The target is an anti-sigma factor antagonist from Streptomycetaceae. Its site is a largely hydrophobic patch of helices bordered by loops, and the binder is a 115-residue nanobody. Nothing here was measured in an experiment: all structures and binding effects are computational predictions.

Target sequence: MSPLSLTHRDTAAGPVLLVAGELDFVHAAELRRQVEGLVLHAGQCLVLDLSGVEFCDSTGITALLAARQHALAAEAEVVLAAVPAHLERILTIVGLVQVFTLRATAEDT

Starting nanobody: QLQLVESGGGLVQAGGSMRLSCAASRNVGDMLLGWHRQAPGKQRELVAKIFLDFPIYADSVKGRFTISRDNTKNTVYLQMNSLKVEDTAVYYCAALDLGTGKQYWGQGTQVTVSS

Folding the sequences together gives this model.
Amino acid sequence: MSPLSLTHRDTAAGPVLLVAGELDFVHAAELRRQVEGLVLHAGQCLVLDLSGVEFCDSTGITALLAARQHALAAEAEVVLAAVPAHLERILTIVGLVQVFTLRATAEDT
Amino acid sequence: QLQLVESGGGLVQAGGSMRLSCAASRNVGDMLLGWHRQAPGKQRELVAKIFLDFPIYADSVKGRFTISRDNTKNTVYLQMNSLKVEDTAVYYCAALDLGTGKQYWGQGTQVTVSS
């Protein structure tokens, strides 16, 4: 299992954050810090590319919810892109798949 | 390593209300908590589940039952209103550890709804 790795790029539609490795108790605070440091404007979309997530626990899910709240506070949207099957199963079991906007790929261009 | 103990079951008249409690032996704030029930001759079925502040209900109880939690007491509740005879079952508390996939069950509490 890999430690959390975060890679950020900006697009005209909003920031894209590639999330890879372990999104867990040890690492979730770094995701929250990076998202809180992002500048989001109204009408933009924060894309969280989850294709590289190897593990996610409840703390990791709480960090995803915090990212959603950050985007909503800026009148922006959040999208979870390329969610791995194991994480999508967890989101489904806990009833959060309806709370998030899920997209098959991070790329929309 | 996790114990779940239900209480609050018993006999109640149709149309009545009852509140079930489930005490956990340790912190369960990061788990998926829920209530299941099993009527005689039937398979155990989900009644309600809650993760953080996000509840989900079976269609048969929606609008009548409310799941809630008190993290300071490591307790999950099921408020059951407008009870029907078909709600008669053994009610089980459940906790799912999302990190390990381990499912924990209580011993169950009987709810009997008489007409």
């Amino acid at each position: 299992m890999s430690p959390l790795s975060l890679t950020h790029r900006d697009t005209a539609a909003g920031p894209v954050l590639l999330v890879a490795g372990e999104l867990d108790f040890v690492h979730a605070a770094e995701l929250r810090r990076q998202v809180e440091g992002l500048v989001l404007h109204a009408g933009q979309c924060l894309v969280l590319d989850l294709s590289g997530v190897e593990f996610c626990d409840s703390t990791g899910i709480t960090a995803l919810l915090a990212a959603r709240q950050h985007a909503l506070a800026a009148e922006a949207e959040v999208v979870l892109a390329a969610v791995p099957a194991h994480l999508e199963r967890i989101l489904t079991i806990v009833g959060l798949v309806q709370v998030f906007t899920l997209r098959a790929t991070a790329e929309d261009t | 390593q996790l114990q779940l103990v239900e209480s609050g079951g018993g006999l109640v008249q149709a149309g009545g209300s009852m509140r079930l409690s489930c005490a956990a032996s340790r912190n369960v704030g990061d788990m998926l908590l829920g209530w299941h029930r099993q009527a005689p001759g039937k398979q155990r079925e989900l009644v309600a589940k809650i993760f953080l502040d996000f509840p989900i209900y079976a269609d048969s109880v929606k609008g009548r039952f409310t799941i809630s939690r008190d993290n300071t007491k490591n307790t999950v509740y099921l408020q059951m209103n407008s009870l029907k005879v078909e709600d008669t079952a053994v009610y089980y508390c459940a906790a799912l550890d999302l990190g390990t996939g381990k499912q924990y069950w209580g011993q169950g509490t009987q709810v009997t709804v008489s007409s």

Numbering runs sequentially along each chain, without an antibody scheme. At the start, the binder's CDR2 loop sets Phe51 against target Ser58, Ile61, Val94 and Leu96, Phe54 against target Leu65, Leu96 and Val99, and Ile56 against target Gly95, while its Lys49 hydrogen-bonds to the backbone of target Ile93. Leu32 in CDR1 rests on target Ile93, and Leu98 in CDR3 on target Val94. All mutations are in the binder, and each mutant is made from and compared with the template, the best design so far.

Q: What happens on changing leucine 32 to phenylalanine and leucine 52 to valine?

A: The pair is computed to be strongly unfavorable. Leu32 meets target Ile93, and Leu52 in CDR2 grazes target Thr62 and Leu65, but the mutant cannot be placed reliably. Both substitutes are hydrophobic, so shape may be the difficulty.

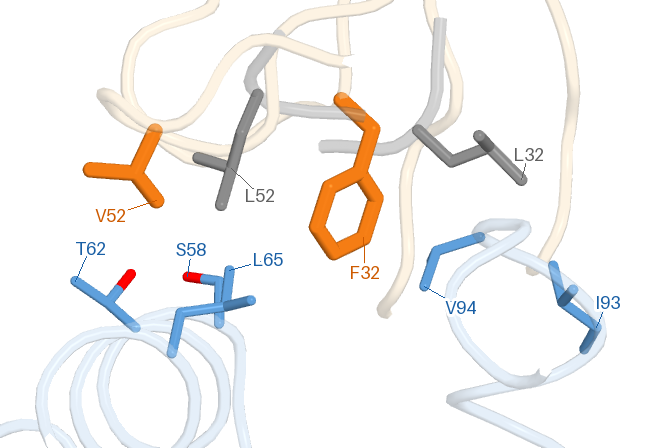
Leucine 32 to phenylalanine and leucine 52 to valine, with old side chains gray, new ones orange, and target residues, including Leu65 and Ile93, blue. Here and below, any dashes link polar atoms that lie close in one sampled model; the text counts only contacts that most of the models share.

Q: What about aspartate 30 to glutamate, leucine 32 to glutamine and lysine 49 to alanine?

A: Together they are predicted to be harmless but no real gain, so the template stays. Ala49 gives up the hydrogen bond to the target's Ile93 backbone, while Gln32 makes one and lies against target Ile93 and Val94, possibly compensating. In CDR1, Glu30 turns a faint contact with target Ser58 into a backbone hydrogen bond.

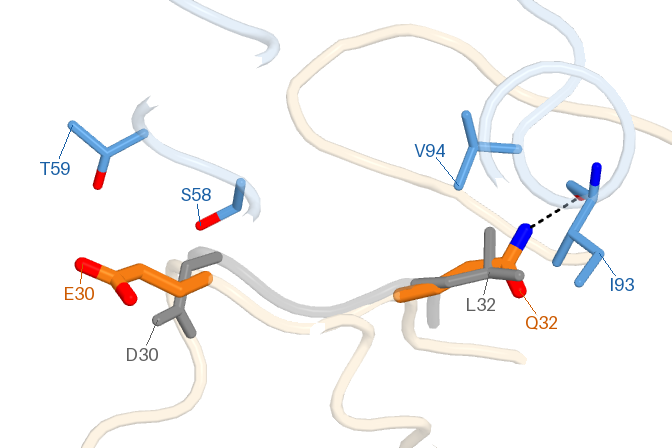
Leucine 32 to glutamine and aspartate 30 to glutamate, with target Ser58, Ile93 and Val94.

Q: How do proline 55 to isoleucine and isoleucine 56 to threonine fare in CDR2?

A: The calculation favors them, and both enter the template. Position 55 has no steady contact before or after, and Thr56 lets go of target Gly95. Elsewhere, binder Leu98 gains contact with target Ser58. The loops may settle differently, but the local contacts do not explain the improvement.

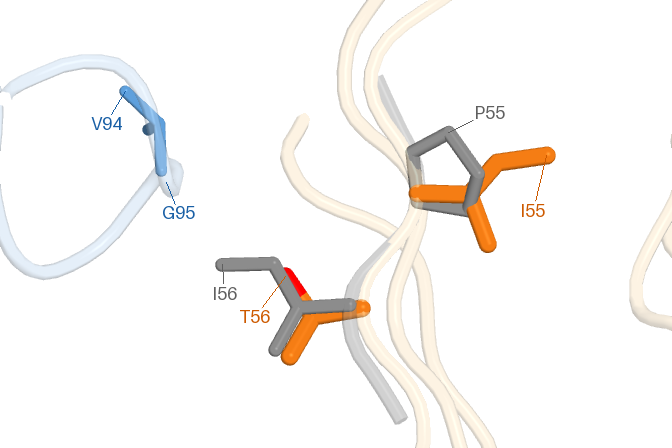
Isoleucine 56 to threonine and proline 55 to isoleucine, with target Val94 and Gly95.

Q: What follows from leucine 98 to asparagine and glycine 99 to tyrosine in CDR3?

A: This mutant is predicted to be very harmful, and its placement is uncertain. Leu98 covers target Ser58, Ile90 and Val94, a mostly nonpolar surface that an amide probably suits poorly. Tyrosine may also crowd target Phe55 and Asp57, which Gly99 only skims.

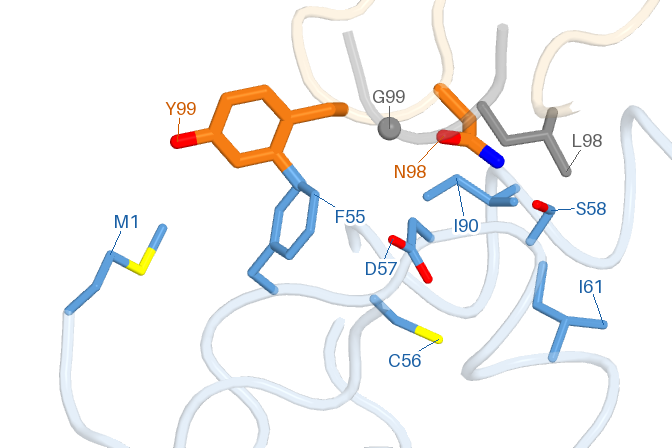
Leucine 98 to asparagine and glycine 99 to tyrosine, with target Phe55, Asp57 and Ile90.

Q: And phenylalanine 51 to isoleucine with leucine 98 to histidine?

A: The calculation strongly disfavors them and finds no dependable binding arrangement. Both original side chains meet target Ser58 and Val94. Removing one's ring while making the other more polar could undo that shared packing.

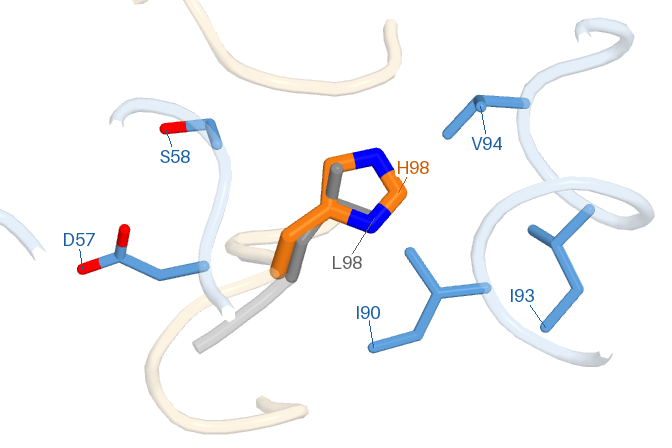
Leucine 98 to histidine, laid onto the template's pose, with target Ser58, Ile90 and Val94.

Q: What comes of lysine 49 to leucine, phenylalanine 54 to tyrosine and glycine 99 to lysine?

A: They are computed to be highly unfavorable, leaving no trustworthy model of the complex. Leucine's side chain cannot hydrogen-bond to target Ile93, tyrosine brings a hydroxyl toward target Leu65 and Leu96, and lysine adds bulk near target Phe55. Any of these might be responsible.

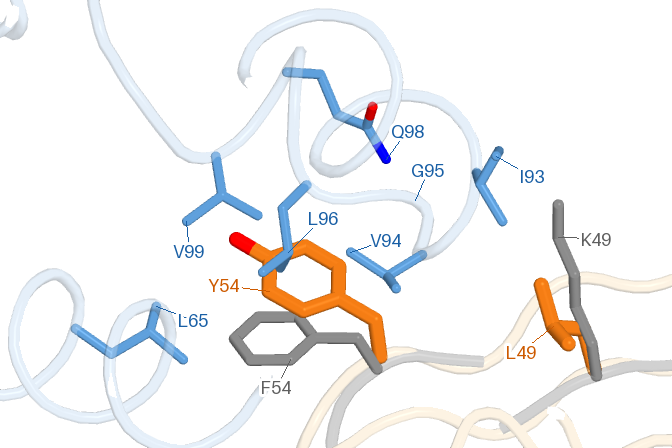
Phenylalanine 54 to tyrosine and lysine 49 to leucine, overlaid on the template's pose, with target Leu65, Ile93 and Leu96.

Q: How does aspartate 30 to serine do alongside phenylalanine 51 to arginine?

A: The combination is heavily disfavored by the calculation. Asp30 in this template has a backbone hydrogen bond with target Ser58, and Phe51 lies on target Ser58, Ile61 and Val94. The mutant has no clear placement, plausibly because burying arginine's charge there is costly.

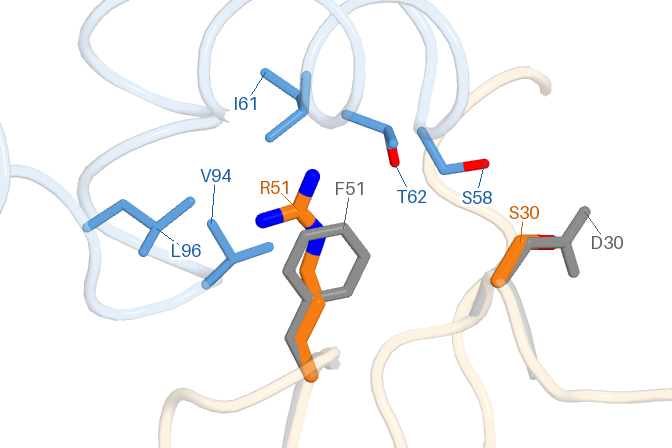
Phenylalanine 51 to arginine and aspartate 30 to serine, laid onto the template's pose, with target Ser58, Ile61 and Val94.

Q: What about aspartate 30 to tyrosine, leucine 32 to isoleucine and leucine 52 to asparagine?

A: These are predicted to be very harmful. The old residues touch target Ser58, Ile93 and, lightly, Thr62 and Leu65. The new contacts cannot be modelled reliably, so the effects of added bulk, branching and polarity remain unresolved.

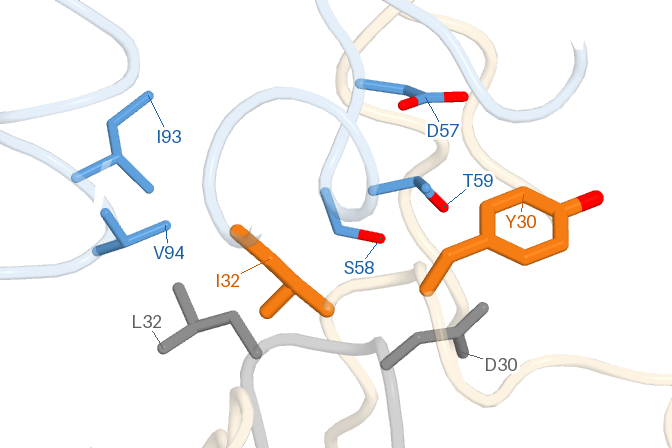
Leucine 32 to isoleucine and aspartate 30 to tyrosine, with target Ser58 and Ile93.

Q: What is the effect of leucine 32 to tyrosine with phenylalanine 51 to isoleucine?

A: It is computed to be strongly unfavorable, with no settled pose. A ring may fit poorly where Leu32 meets target Ile93, and isoleucine may fail to span target Ile61 and Val94 as Phe51 does.

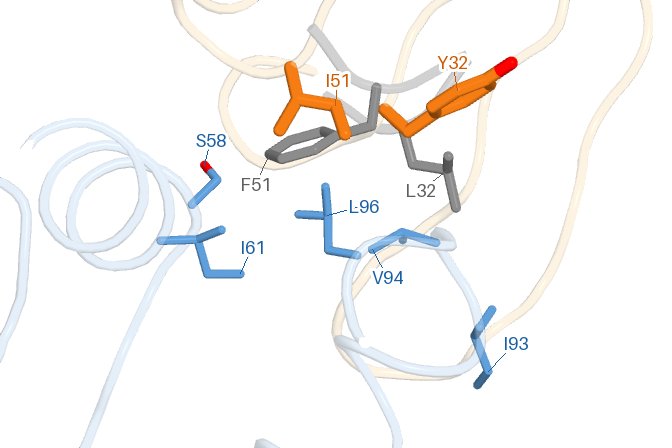
Phenylalanine 51 to isoleucine and leucine 32 to tyrosine, with target Ile61, Ile93 and Val94.

Q: And aspartate 30 to threonine with leucine 98 to tryptophan?

A: The calculation disfavors this mutant by a wide margin and cannot position it with confidence. Tryptophan may be too large for leucine's place on target Ile90 and Val94, although a disturbance where Asp30 bonds to target Ser58 is also possible.

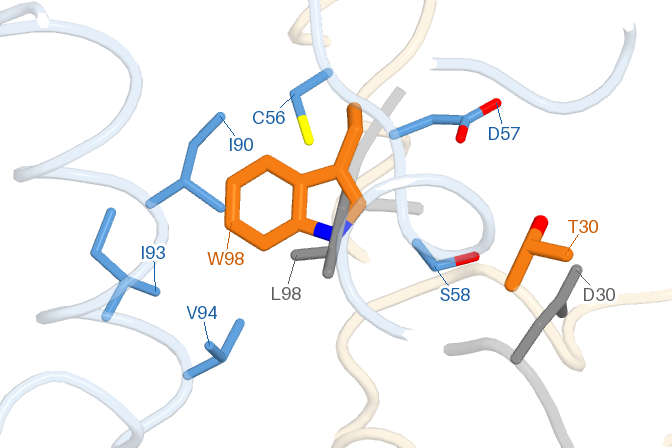
Leucine 98 to tryptophan and aspartate 30 to threonine, with target Ser58, Ile90 and Val94.

Q: How does CDR3 take leucine 96 to phenylalanine, aspartate 97 to glutamate and glutamine 103 to tryptophan?

A: The set is predicted to be helpful, and all three join the template. Binder Leu96 only brushed target Ile93 and Gln103 had no lasting contact, whereas Phe96 and Trp103 both press against that isoleucine. Covering it with two broad rings probably helps, though neither is tested alone. Position 97 stays off the target. Binder Leu98 gains contact with target Asp57, and binder Asp30 loses its bond to target Ser58.

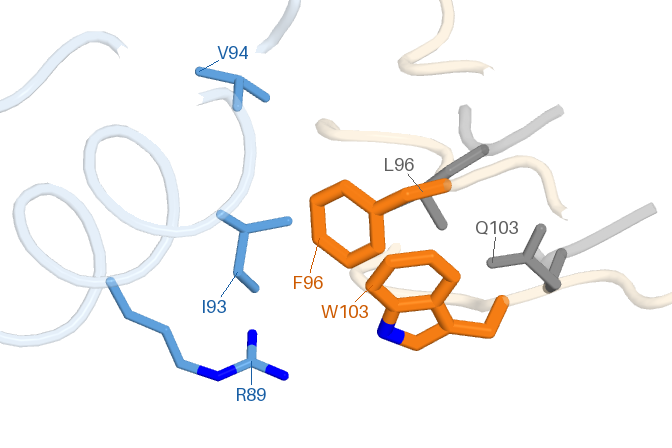
Leucine 96 to phenylalanine and glutamine 103 to tryptophan, with target Arg89, Ile93 and Val94.

Q: What do leucine 32 to proline and phenylalanine 51 to tyrosine do?

A: They are computed to be highly unfavorable. Pro32 keeps leucine's contacts with target Ile93 and Val94, but Tyr51 loses target Ser58, and binder Leu98 comes off target Val94. Proline's constrained backbone or the added hydroxyl may shift the central packing.

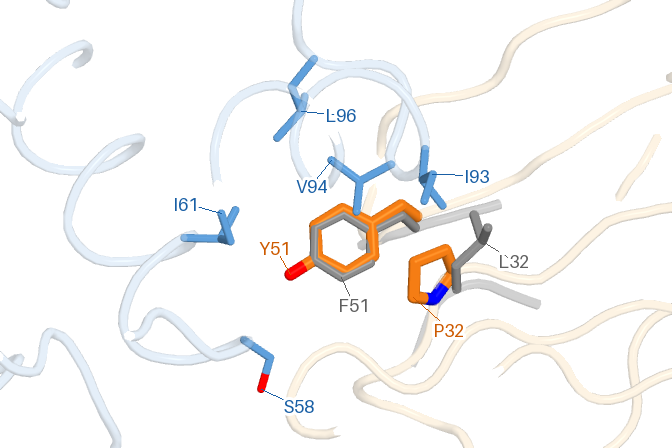
Phenylalanine 51 to tyrosine and leucine 32 to proline, with target Ser58, Ile61, Ile93 and Val94.

Q: What about leucine 98 to phenylalanine with tryptophan 103 to phenylalanine?

A: The calculation strongly disfavors the pair. Phe98 adds target Ile61 to leucine's contacts, Phe103 still meets target Ile93, and binder Asp30 regains its bond to target Ser58. However, binder Phe51 loses target Leu96, suggesting that a ring at 98 displaces its neighbor. More contacts need not mean a better fit.

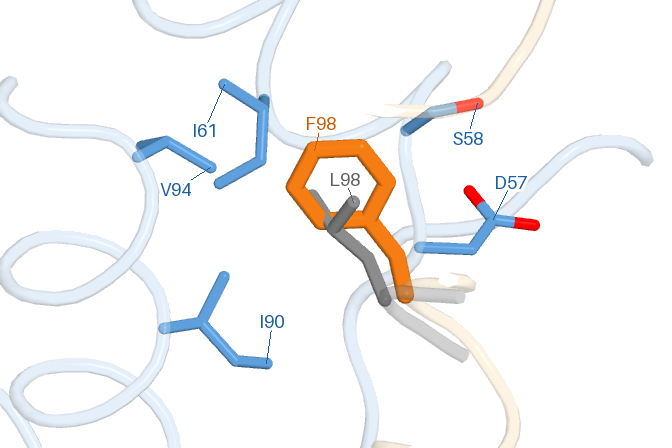
Leucine 98 to phenylalanine, with target Ile61, Ile90 and Val94.

Q: How do aspartate 30 to threonine, leucine 32 to phenylalanine and leucine 98 to tryptophan combine?

A: They are predicted to be very harmful, and no reliable complex emerges. Both leucines touch target Val94, so two larger rings may crowd it. Asp30 has only a marginal contact with target Ser58 to lose.

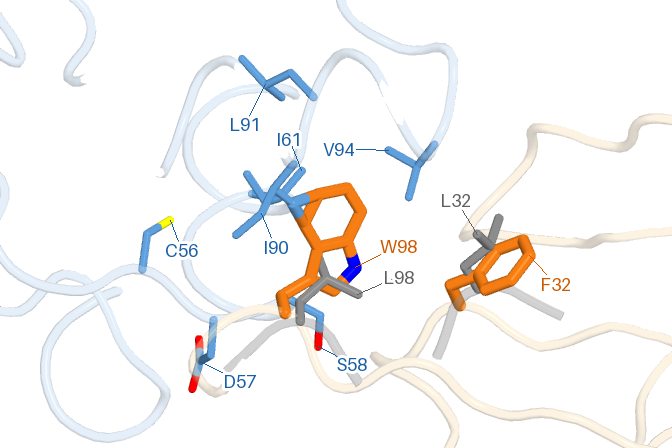
Leucine 98 to tryptophan and leucine 32 to phenylalanine, with target Ile61, Ile90 and Val94.

Q: What results from aspartate 30 to lysine and glycine 99 to leucine?

A: The result is computed to be strongly unfavorable. Lys30, like aspartate, hardly reaches target Ser58. Leu99 rests on target Phe55, where glycine skimmed the loop, but binder Leu98 loses target Asp57. Glycine's small size or flexibility may help seat its neighbor, though the charge reversal at 30 could also matter.

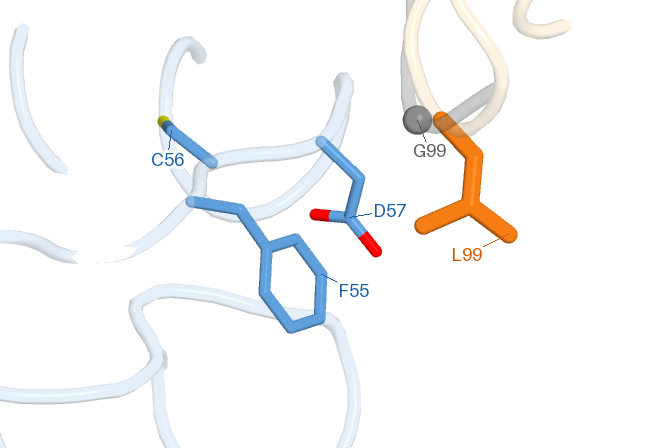
Glycine 99 to leucine, with target Phe55, Cys56 and Asp57.

Q: And aspartate 53 to glutamate with leucine 98 to isoleucine?

A: This mutant is favored by the calculation and becomes the template. Ile98 keeps leucine's contacts with target Asp57, Ser58, Ile90 and Val94, position 53 in CDR2 still has no steady partner, and binder Phe51 loses target Ser58. Isoleucine's branching may fit more snugly, but the contacts do not show which mutation helps.

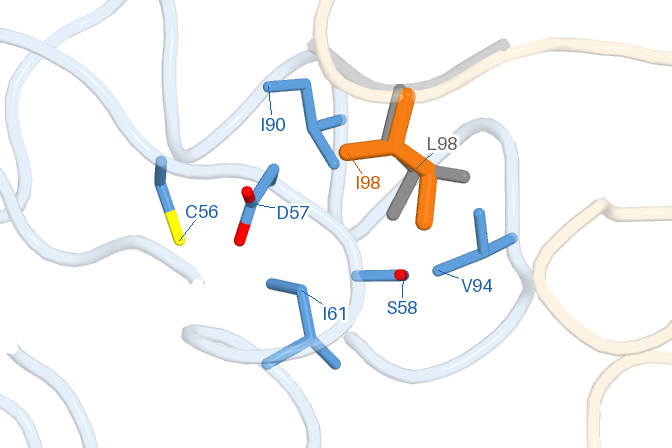
Leucine 98 to isoleucine, with target Asp57, Ser58, Ile90 and Val94.

Q: What happens with phenylalanine 54 to leucine and isoleucine 98 to phenylalanine?

A: The pair is predicted to be very harmful. Leu54 keeps target Leu96 but loses target Leu65 and Val99. Phe98 again reaches target Ile61 while binder Phe51 loses target Leu96, consistent with crowding. Binder Lys49 also drops a hydrogen bond that the template makes to the target's Thr92 backbone. New contacts from binder Asp30 and Phe51 to target Ser58 apparently do not compensate.

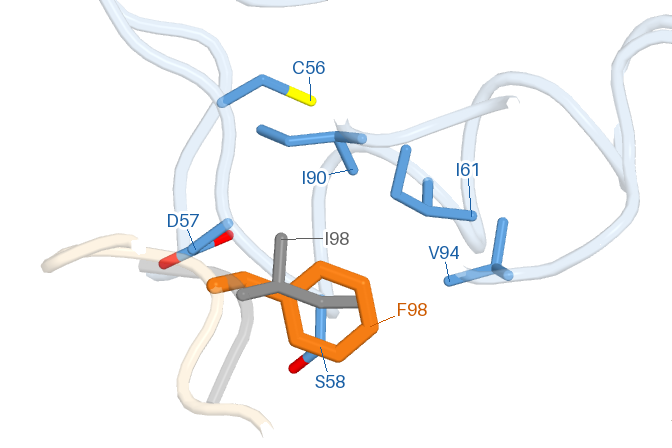
Isoleucine 98 to phenylalanine, with target Ser58, Ile61, Ile90 and Val94.

Q: What if phenylalanine 54 to leucine comes with phenylalanine 96 to tyrosine?

A: This is computed to be unfavorable, though less severely. Tyr96 retains the contact with target Ile93, but Leu54 again misses target Leu65 and Val99, and binder Lys49 loses its bond to target Thr92. The repeated pattern suggests that position 54 needs phenylalanine's reach.

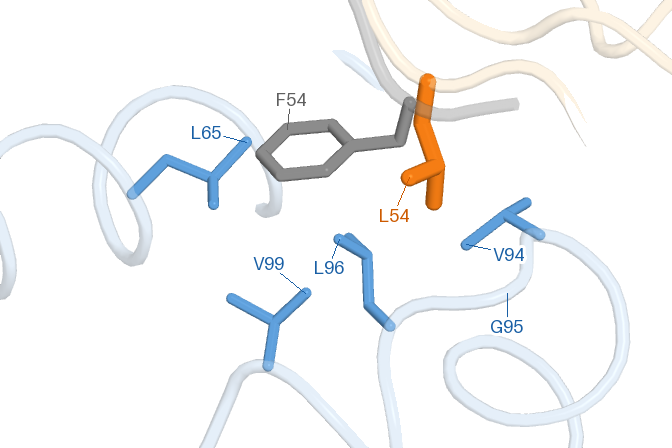
Phenylalanine 54 to leucine, with target Leu65, Leu96 and Val99.

Q: How do lysine 49 to tryptophan, isoleucine 98 to serine and glycine 99 to threonine fare?

A: The calculation heavily disfavors them and leaves the pose in doubt. Tryptophan is unlikely to reproduce lysine's bonds to target Thr92 and Ile93, serine offers little to cover target Ile90 and Val94, and threonine may crowd the target loop around Cys56.

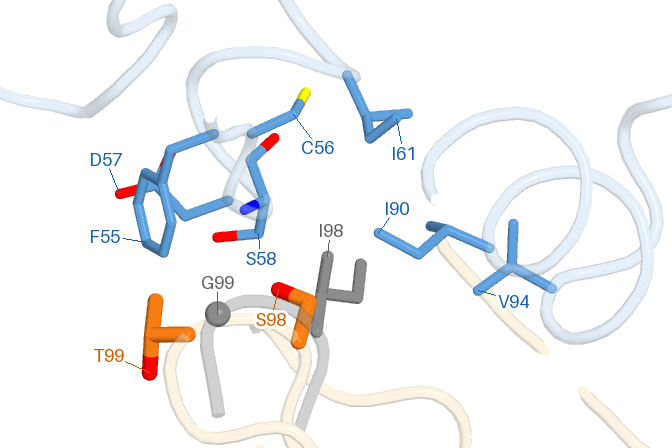
Isoleucine 98 to serine and glycine 99 to threonine, overlaid on the template's pose, with target Cys56, Ile90 and Val94.

Q: Which design is best overall?

A: It carries aspartate 53 to glutamate, proline 55 to isoleucine, isoleucine 56 to threonine, leucine 96 to phenylalanine, aspartate 97 to glutamate, leucine 98 to isoleucine and glutamine 103 to tryptophan. It is computed to be far more favorable than the start, and its interface is predicted with confidence.

Final nanobody: QLQLVESGGGLVQAGGSMRLSCAASRNVGDMLLGWHRQAPGKQRELVAKIFLEFITYADSVKGRFTISRDNTKNTVYLQMNSLKVEDTAVYYCAAFEIGTGKWYWGQGTQVTVSS

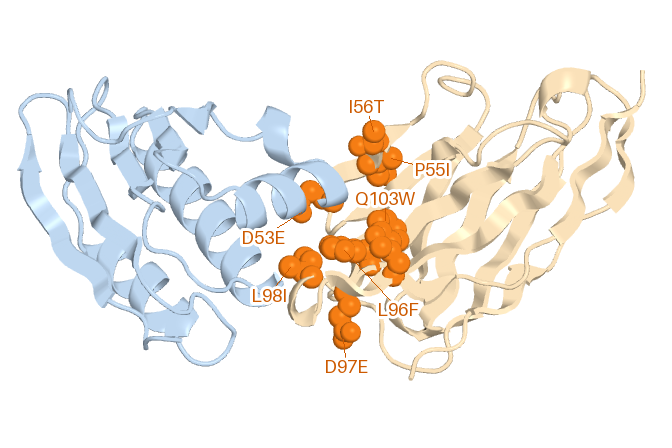
The whole final complex, with the target pale blue, the binder pale orange and side chains that differ from the start as orange spheres.

Q: What does this target want from a binder?

A: The predictions favor closely fitted hydrophobic side chains, though mutations always come in groups, so individual preferences are inferred. In CDR2, they favor phenylalanine at 51 over target Ile61, Val94 and Leu96, and another at 54 over target Leu65, Leu96 and Val99. Binder position 98 suits a medium aliphatic residue, isoleucine or leucine, against target Asp57, Ser58, Ile90 and Val94. Target Ile93 is best enclosed by binder Leu32 and the aromatic Phe96 and Trp103. Binder Lys49 supplies hydrogen bonds to the backbone of target Thr92 and Ile93, a role that glutamine at 32 may partly fill.

The calculation disfavors mutants with aromatic or polar residues at binder position 98, rings or isoleucine at 32, or replacements for Phe51, Phe54 or Gly99. Added bulk appears welcome at binder positions 96 and 103, beside target Ile93, and is best avoided where it would crowd the packing around target Ile61 and Val94.